# Fitting a nanobody to ThiS, one substitution at a time

The surface that the binder covers is a mixed patch of strands and loops on ThiS, a small sulfur-carrier protein of thiamine biosynthesis, here from Desulfuromonas. Greasy side chains (Ile40, Leu41, Ile59, Val60, Phe62) lie among acids (Glu35, Asp39, Glu58), bases (Arg38, Arg43) and polar asparagines (Asn6, Asn7, Asn37, Asn61). A binder here has to satisfy oily and charged neighbors at close quarters.

Target, ThiS: MDITVNNQSRTVTQGQTLADLINDMKLDAARIAVEYNRDILTREQLAEVSLKEGDTIEIVNFVGGG

The binder is a nanobody, a single antibody domain that reaches its target mainly through three loops, CDR1, CDR2 and CDR3. Residues are numbered sequentially along each chain.

Starting nanobody: QVKLEESGGGLVQAGGSLRLSCAASERISDDYRTAWFRQAPGAEREFVAVISSGRGRTYYADSVKGRFTISRDNAKVTVYLQMNNLKREDTAVYFCAVFHRSVFNIDDDDDVYWGQGTQVTVSS

Structures and binding outcomes alike are computed, not measured, so experiments could disagree with them. The model is also unsure how the starting nanobody docks, so its original contacts can't be described with confidence. Each step changes the best design so far, and a substitution is kept only if the predicted binding improves.

## Step 1: p.Ser52Gly

Q: If p.Ser52Gly were made in CDR2, would you call the result a stronger or weaker binder?

A: Neither; predicted binding is comparable to before, and the best design so far keeps Ser52. The substitution removes a small hydroxyl-bearing side chain. In the new model, Gly52 only grazes the target's Glu35 and Ile40. Glycine has almost nothing to offer a neighbor, which may be why nothing is gained.

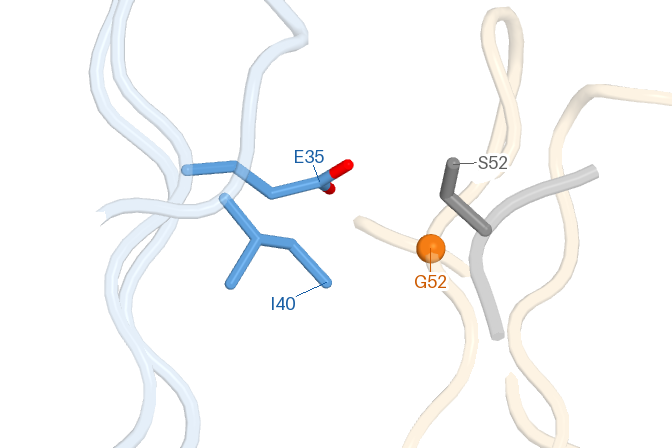
Close-up of p.Ser52Gly near the target's Glu35 and Ile40, with the old side chain in gray, the new residue in orange and the target's residues in blue. Only one of the repeated predictions is pictured each time, with dashes for its possible hydrogen bonds; the discussion ignores those that don't recur across predictions.

## Step 2: p.Arg33Ser, p.Arg101Tyr and p.Asp107His

Q: Summarise the binding consequence of combining p.Arg33Ser in CDR1 with p.Arg101Tyr and p.Asp107His in CDR3.

A: Reduced binding, by prediction, so all three are dropped. Together they remove two positive charges and one negative charge from the loops. The docking is uncertain both before and after, so no contact explains the loss, and the trio can't show which member is responsible.

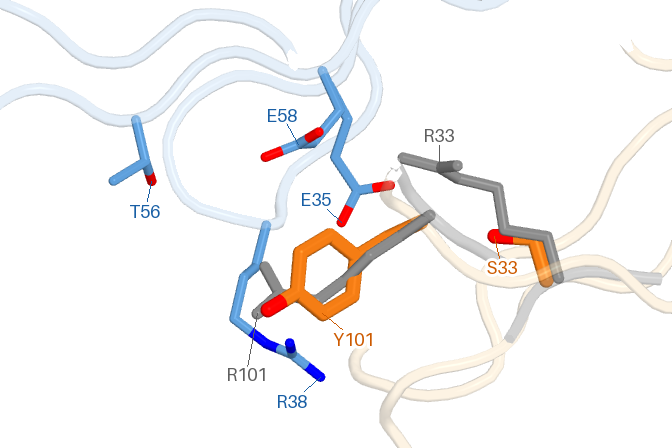
Close-up of p.Arg33Ser and p.Arg101Tyr, with the target's Glu35, Arg38, Thr56 and Glu58.

## Step 3: p.Arg33Asn

Q: What is the expected binding outcome of p.Arg33Asn, a single substitution in CDR1?

A: Probably unchanged binding, so Arg33 stays in the best design so far. The long, charged arginine gives way to a short, neutral side chain. Asn33 is modelled with a hydrogen bond to the target's Glu35, a sensible pairing of a polar group with an acid. That one bond does not appear to be enough to lift the design.

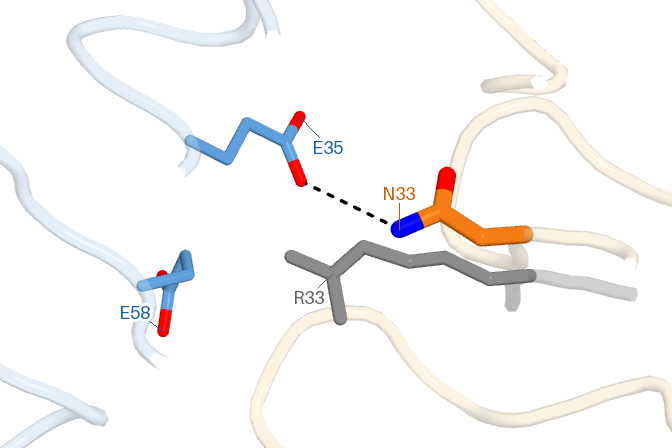
Close-up of p.Arg33Asn, with the target's Glu35 and Glu58.

## Step 4: p.Ser52His

Q: Does p.Ser52His, in CDR2, compromise recognition of the target?

A: Yes, recognition is predicted to be compromised, and Ser52 is retained. Histidine puts a much bulkier ring where serine was. No reliable contact is available for either residue, so the cause is open, though size is a reasonable suspect given that the smaller glycine did no harm here.

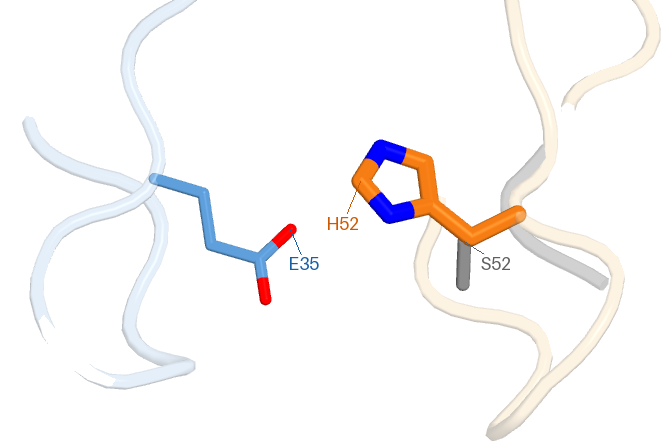
Close-up of p.Ser52His near the target's Glu35, with the old binder laid onto the new pose.

## Step 5: p.Asp31Asn

Q: Would p.Asp31Asn, in CDR1, be considered an affinity-maturing change?

A: No, affinity is predicted to stay flat, and Asp31 remains. The two side chains are nearly the same size, but asparagine lacks the negative charge. The target's basic Arg38 lies in this neighborhood, so a cost might have been expected. None shows, and with the docking unsettled the contacts can't say why.

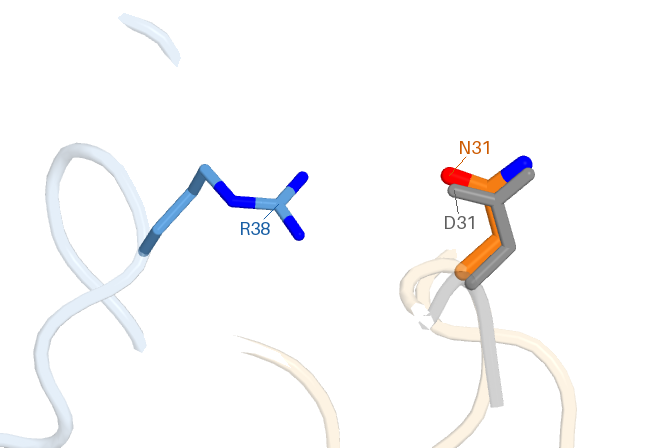
Close-up of p.Asp31Asn near the target's Arg38.

## Step 6: p.Asp30Tyr, p.Ser52Pro and p.Tyr59Met

Q: Weaker or stronger: the binder with p.Asp30Tyr in CDR1 plus p.Ser52Pro and p.Tyr59Met in CDR2?

A: Weaker, by prediction, and none of the three is carried forward. The set swaps an acid for an aromatic ring, a flexible serine for rigid proline, and a tyrosine for a greasy, unbranched methionine. None of these residues has a trustworthy contact before or after, so the blame can't be divided.

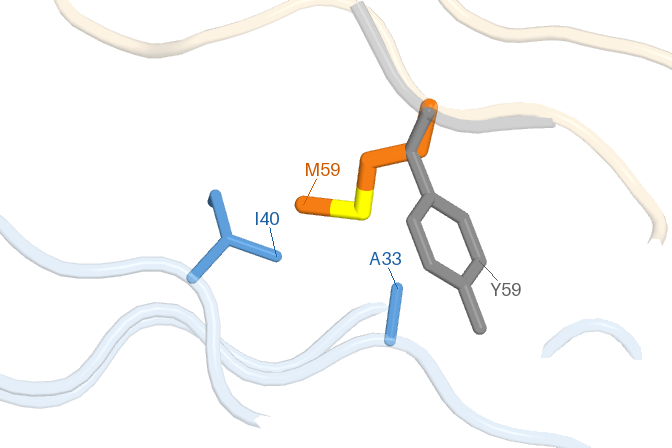
Close-up of p.Tyr59Met near the target's Ala33 and Ile40, with the old binder laid onto the new pose.

## Step 7: p.Thr58Met

Q: If p.Thr58Met were made in CDR2, would you call the result a stronger or weaker binder?

A: Neither; the prediction is comparable to before, and Thr58 stays. Methionine is longer and greasier than threonine, which could in principle suit a target surface containing Ile40. The model still can't place the loop reliably, so there is no contact to show whether that extra reach is used.

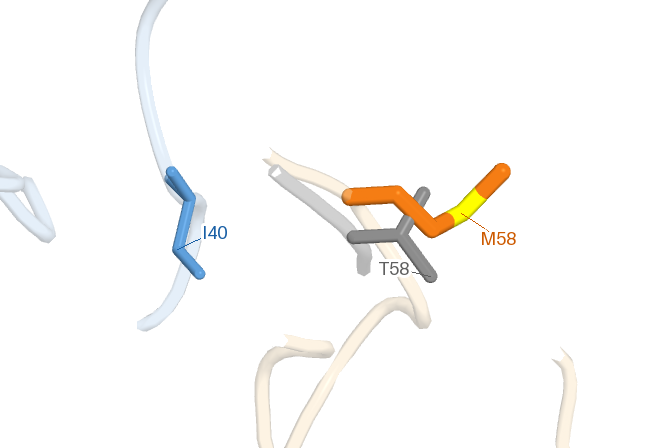
Close-up of p.Thr58Met near the target's Ile40.

## Step 8: p.Arg33Leu

Q: Summarise the binding consequence of the p.Arg33Leu variant for the target.

A: Enhanced binding, by prediction, and Leu33 joins the best design so far. This CDR1 position loses its positive charge and gains a compact, greasy side chain, modelled against the target's Glu35. Leucine beside an acid is not an obvious match, so this contact alone doesn't explain the gain.

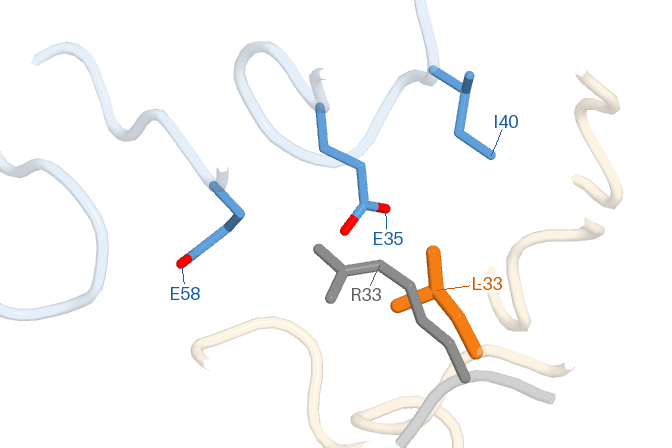
Close-up of p.Arg33Leu, with the target's Glu35, Ile40 and Glu58.

## Step 9: p.Asp30Tyr

Q: What is the expected binding outcome of p.Asp30Tyr, now made alone on the Leu33 design?

A: Probably diminished binding, so Asp30 is kept. In the best design so far, this CDR1 acid lightly touches the target's Arg38. With tyrosine, the model loses its confidence in the contacts here. Giving up a negative charge near an arginine is a plausible reason for the drop.

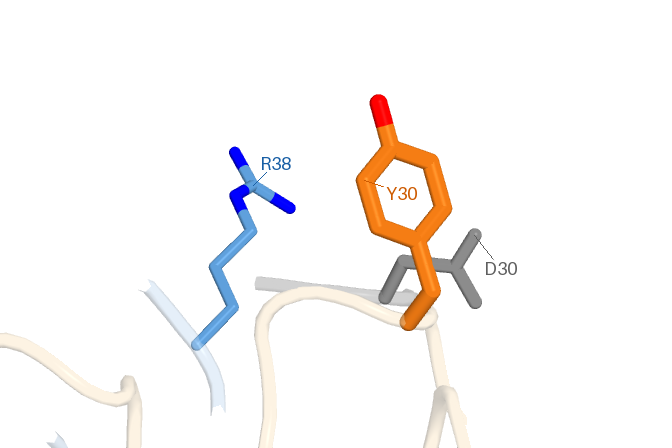
Close-up of p.Asp30Tyr near the target's Arg38.

## Step 10: p.Phe104Arg

Q: Does p.Phe104Arg, in CDR3, compromise recognition of the target?

A: Yes, recognition is predicted to be compromised, and Phe104 stays. Its ring lies against the target's Asn6, Leu27 and Ile59, while its backbone shares a hydrogen bond with the backbone of Asn61. Arginine leaves no dependable contact in the new model. The likely cost is the loss of greasy contact with Leu27 and Ile59.

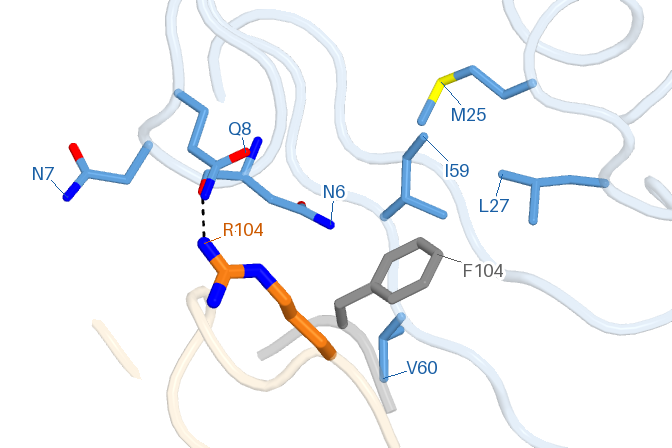
Close-up of p.Phe104Arg, with the target's Asn6, Leu27, Ile59 and neighboring residues.

## Step 11: p.Tyr59Asp

Q: Would p.Tyr59Asp, in CDR2, be considered an affinity-maturing change?

A: No, affinity is predicted to stay flat, and Tyr59 is retained. Tyrosine rests against the target's Ile40 and Thr42; the smaller aspartate makes only slight contact with Ile40, Leu41, Thr42 and Arg43. Elsewhere, the binder's Leu33 gains contact with Ile40 and its Arg101 with Glu35. Those gains may offset the lost ring.

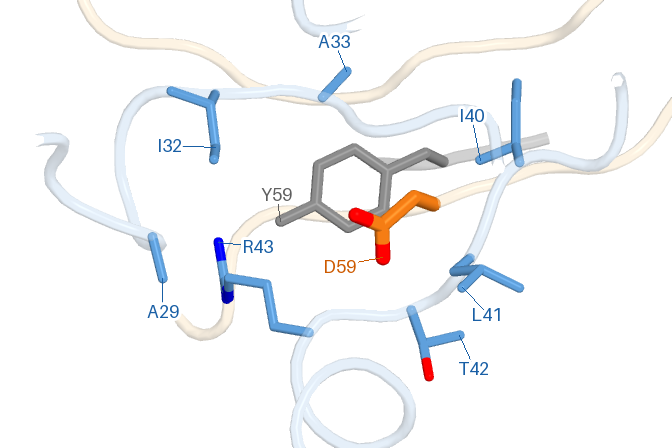
Close-up of p.Tyr59Asp, with the target's Ile40, Leu41, Thr42, Arg43 and nearby residues.

## Step 12: p.Ser52Arg

Q: Weaker or stronger: the binder with p.Ser52Arg in CDR2?

A: Much weaker, by prediction, and Ser52 remains. Serine sits snugly against the target's Ile40 in the best design so far. With arginine there, the model no longer gives a reliable contact. A long, charged side chain is probably too large for this spot, and a poor partner for isoleucine.

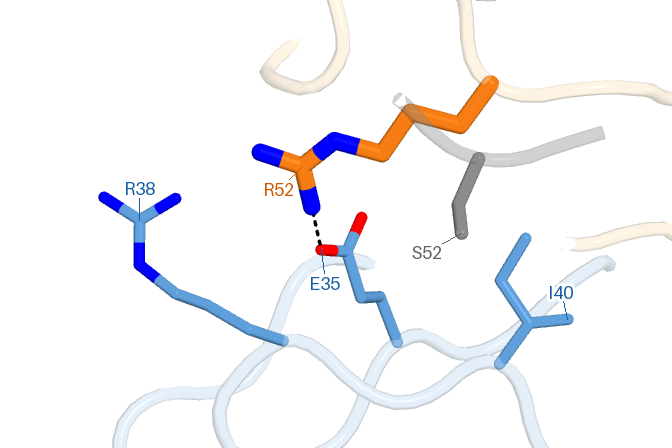
Close-up of p.Ser52Arg, with the target's Glu35, Arg38 and Ile40.

## Step 13: p.Asn105Arg

Q: If p.Asn105Arg were made in CDR3, would you call the result a stronger or weaker binder?

A: Weaker, by prediction, so Asn105 is kept. It hydrogen-bonds to the target's Asn61, one polar residue meeting another. The arginine version shows no dependable contact in its place. Losing that bond, with a bulkier charged group in its stead, probably accounts for the decline.

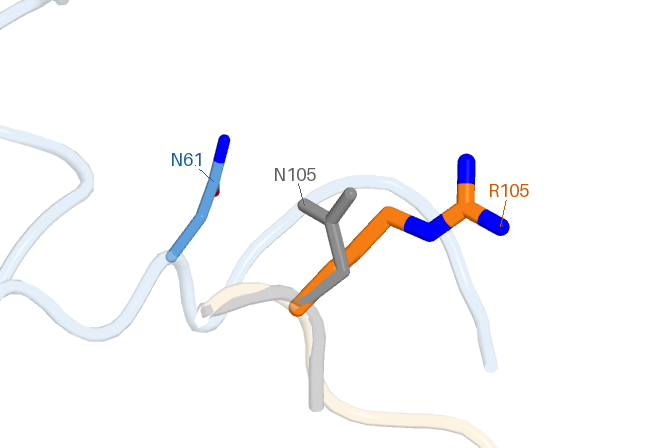
Close-up of p.Asn105Arg near the target's Asn61.

## Step 14: p.Val50His

Q: Summarise the binding consequence of the p.Val50His variant for the target.

A: Greatly reduced binding, by prediction, and Val50 stays. This CDR2 valine makes light contact with the target's Ala33 and Ile40, both nonpolar. Histidine is larger and more polar, and the model loses track of the contact. The mismatch with greasy neighbors is a likely reason, although so light a touch hardly explains so large a loss.

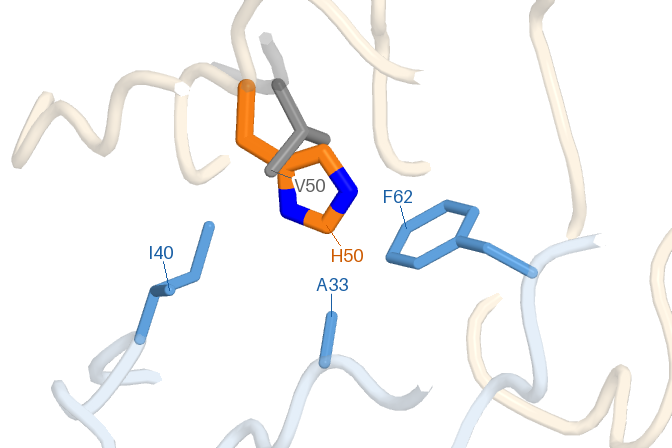
Close-up of p.Val50His, with the target's Ala33, Ile40 and Phe62.

## Step 15: p.Arg57Ser

Q: What is the expected binding outcome of p.Arg57Ser in CDR2?

A: Probably improved binding, so Ser57 joins Leu33 in the best design so far. Arg57 only brushes the target's Asp39, Ile40 and Gln45. Ser57 instead sits against Ile40, and its side chain hydrogen-bonds to that residue's backbone. Here a short polar side chain seems to fit more closely than a long one. The binder's Leu33 also gains contact with Ile40, and its Arg55 with Arg38.

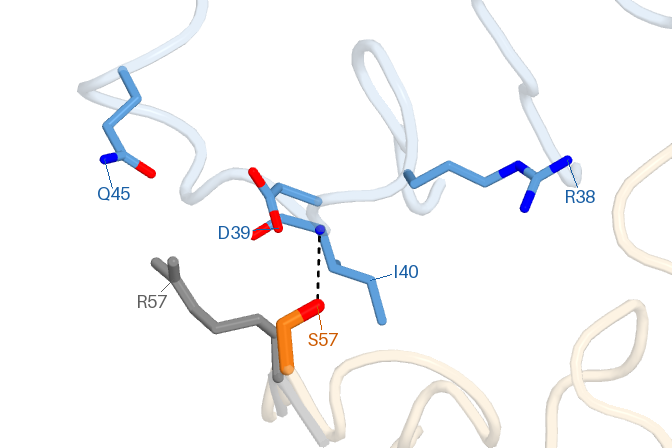
Close-up of p.Arg57Ser, with the target's Arg38, Asp39, Ile40 and Gln45.

## Step 16: p.Thr58Trp, p.Tyr59Asp and p.Phe104Arg

Q: Does combining p.Thr58Trp and p.Tyr59Asp in CDR2 with p.Phe104Arg in CDR3 compromise recognition of the target?

A: No, recognition is predicted to improve, and all three are carried forward. Thr58 only grazes Ile40, whereas Trp58 lies flush with the target's Thr42. Asp59 keeps Thr42 but gives up Ile40. Arg104 trades Phe104's contact with Leu27 and Ile59 for a salt bridge with Glu58 and a hydrogen bond to Asn6, keeping the backbone bond with Asn61.

There are side effects too: the binder's Lys65 gains a salt bridge with the target's Glu44, while Ser102 loses a backbone hydrogen bond to Asn6. The new charge pairing may help, but p.Phe104Arg looked harmful alone and p.Tyr59Asp neutral, so the credit belongs to the set.

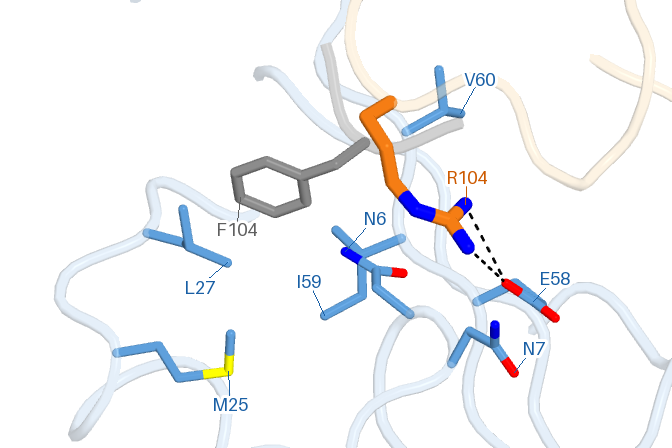
Close-up of p.Phe104Arg, with the target's Asn6, Glu58, Ile59 and neighboring residues.

## Step 17: p.Leu33His

Q: Would p.Leu33His, in CDR1, be considered an affinity-maturing change?

A: Yes, it is predicted to mature affinity, and His33 replaces Leu33. Leucine touches the target's Glu35 and Ile40, but can't hydrogen-bond through its side chain. Histidine keeps the contact with Ile40 and adds a hydrogen bond to Glu35. Doing both jobs at once may be its advantage. The binder's Arg101 also gains a salt bridge with Glu58, while Arg55 loses a hydrogen bond to the backbone of Asn37.

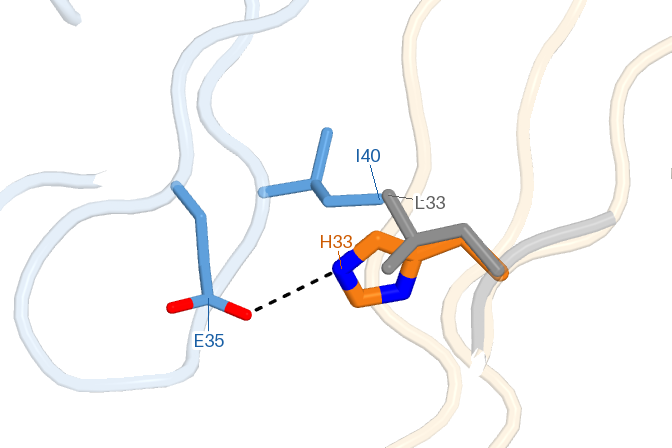
Close-up of p.Leu33His, with the target's Glu35 and Ile40.

## The design that comes out best

The step 17 design is the overall best, and is predicted to bind far better than the start. It carries five substitutions relative to the starting nanobody: p.Arg33His, p.Arg57Ser, p.Thr58Trp, p.Tyr59Asp and p.Phe104Arg. The model is moderately confident in its interface.

Final nanobody: QVKLEESGGGLVQAGGSLRLSCAASERISDDYHTAWFRQAPGAEREFVAVISSGRGSWDYADSVKGRFTISRDNAKVTVYLQMNNLKREDTAVYFCAVFHRSVRNIDDDDDVYWGQGTQVTVSS

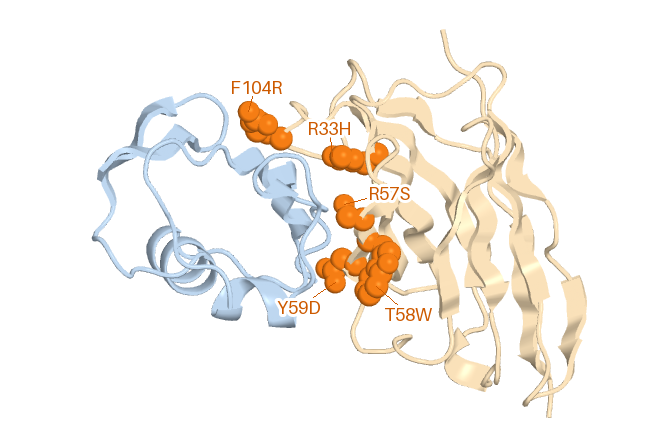
The whole final complex, with the target in pale blue, the binder in pale orange and the side chains that differ from the start as orange spheres.

## What this target wants from a binder

The predictions favor small or greasy CDR2 residues around the target's Ile40. Val50 is best left alone, since histidine there is strongly disfavored. Position 52 favors something small: serine and glycine come out alike, while histidine and especially arginine do worse. At position 57, serine is preferred to arginine.

At position 33, the favored side chain can serve both Glu35 and Ile40. Histidine does so, and ranks above leucine, which in turn ranks above the original arginine; asparagine merely matched that arginine.

Charge matters around the edges. Asp30 is worth keeping near the target's Arg38, and tyrosine is best avoided there. Asp31 forms a salt bridge with Arg38 in the final model, yet asparagine cost nothing when tried in the starting design, so its importance is unsettled. In CDR3, Arg101 pairs with Glu35 and Glu58, although it also sits close to the like-charged Arg38. Its only replacement, tyrosine, was tried alongside other changes.

Asn105 is favored over arginine. Arg104 pairs well with Glu58 in the final model, but only alongside Trp58 and Asp59 did it come with a gain, so those three are best treated as a package. Finally, the binder's framework Phe37 and Phe47, together with CDR3's Ile106, rest against the target's Phe62, and Phe99 covers Val60. None of these four was varied, so they are sensible residues to preserve rather than proven essentials.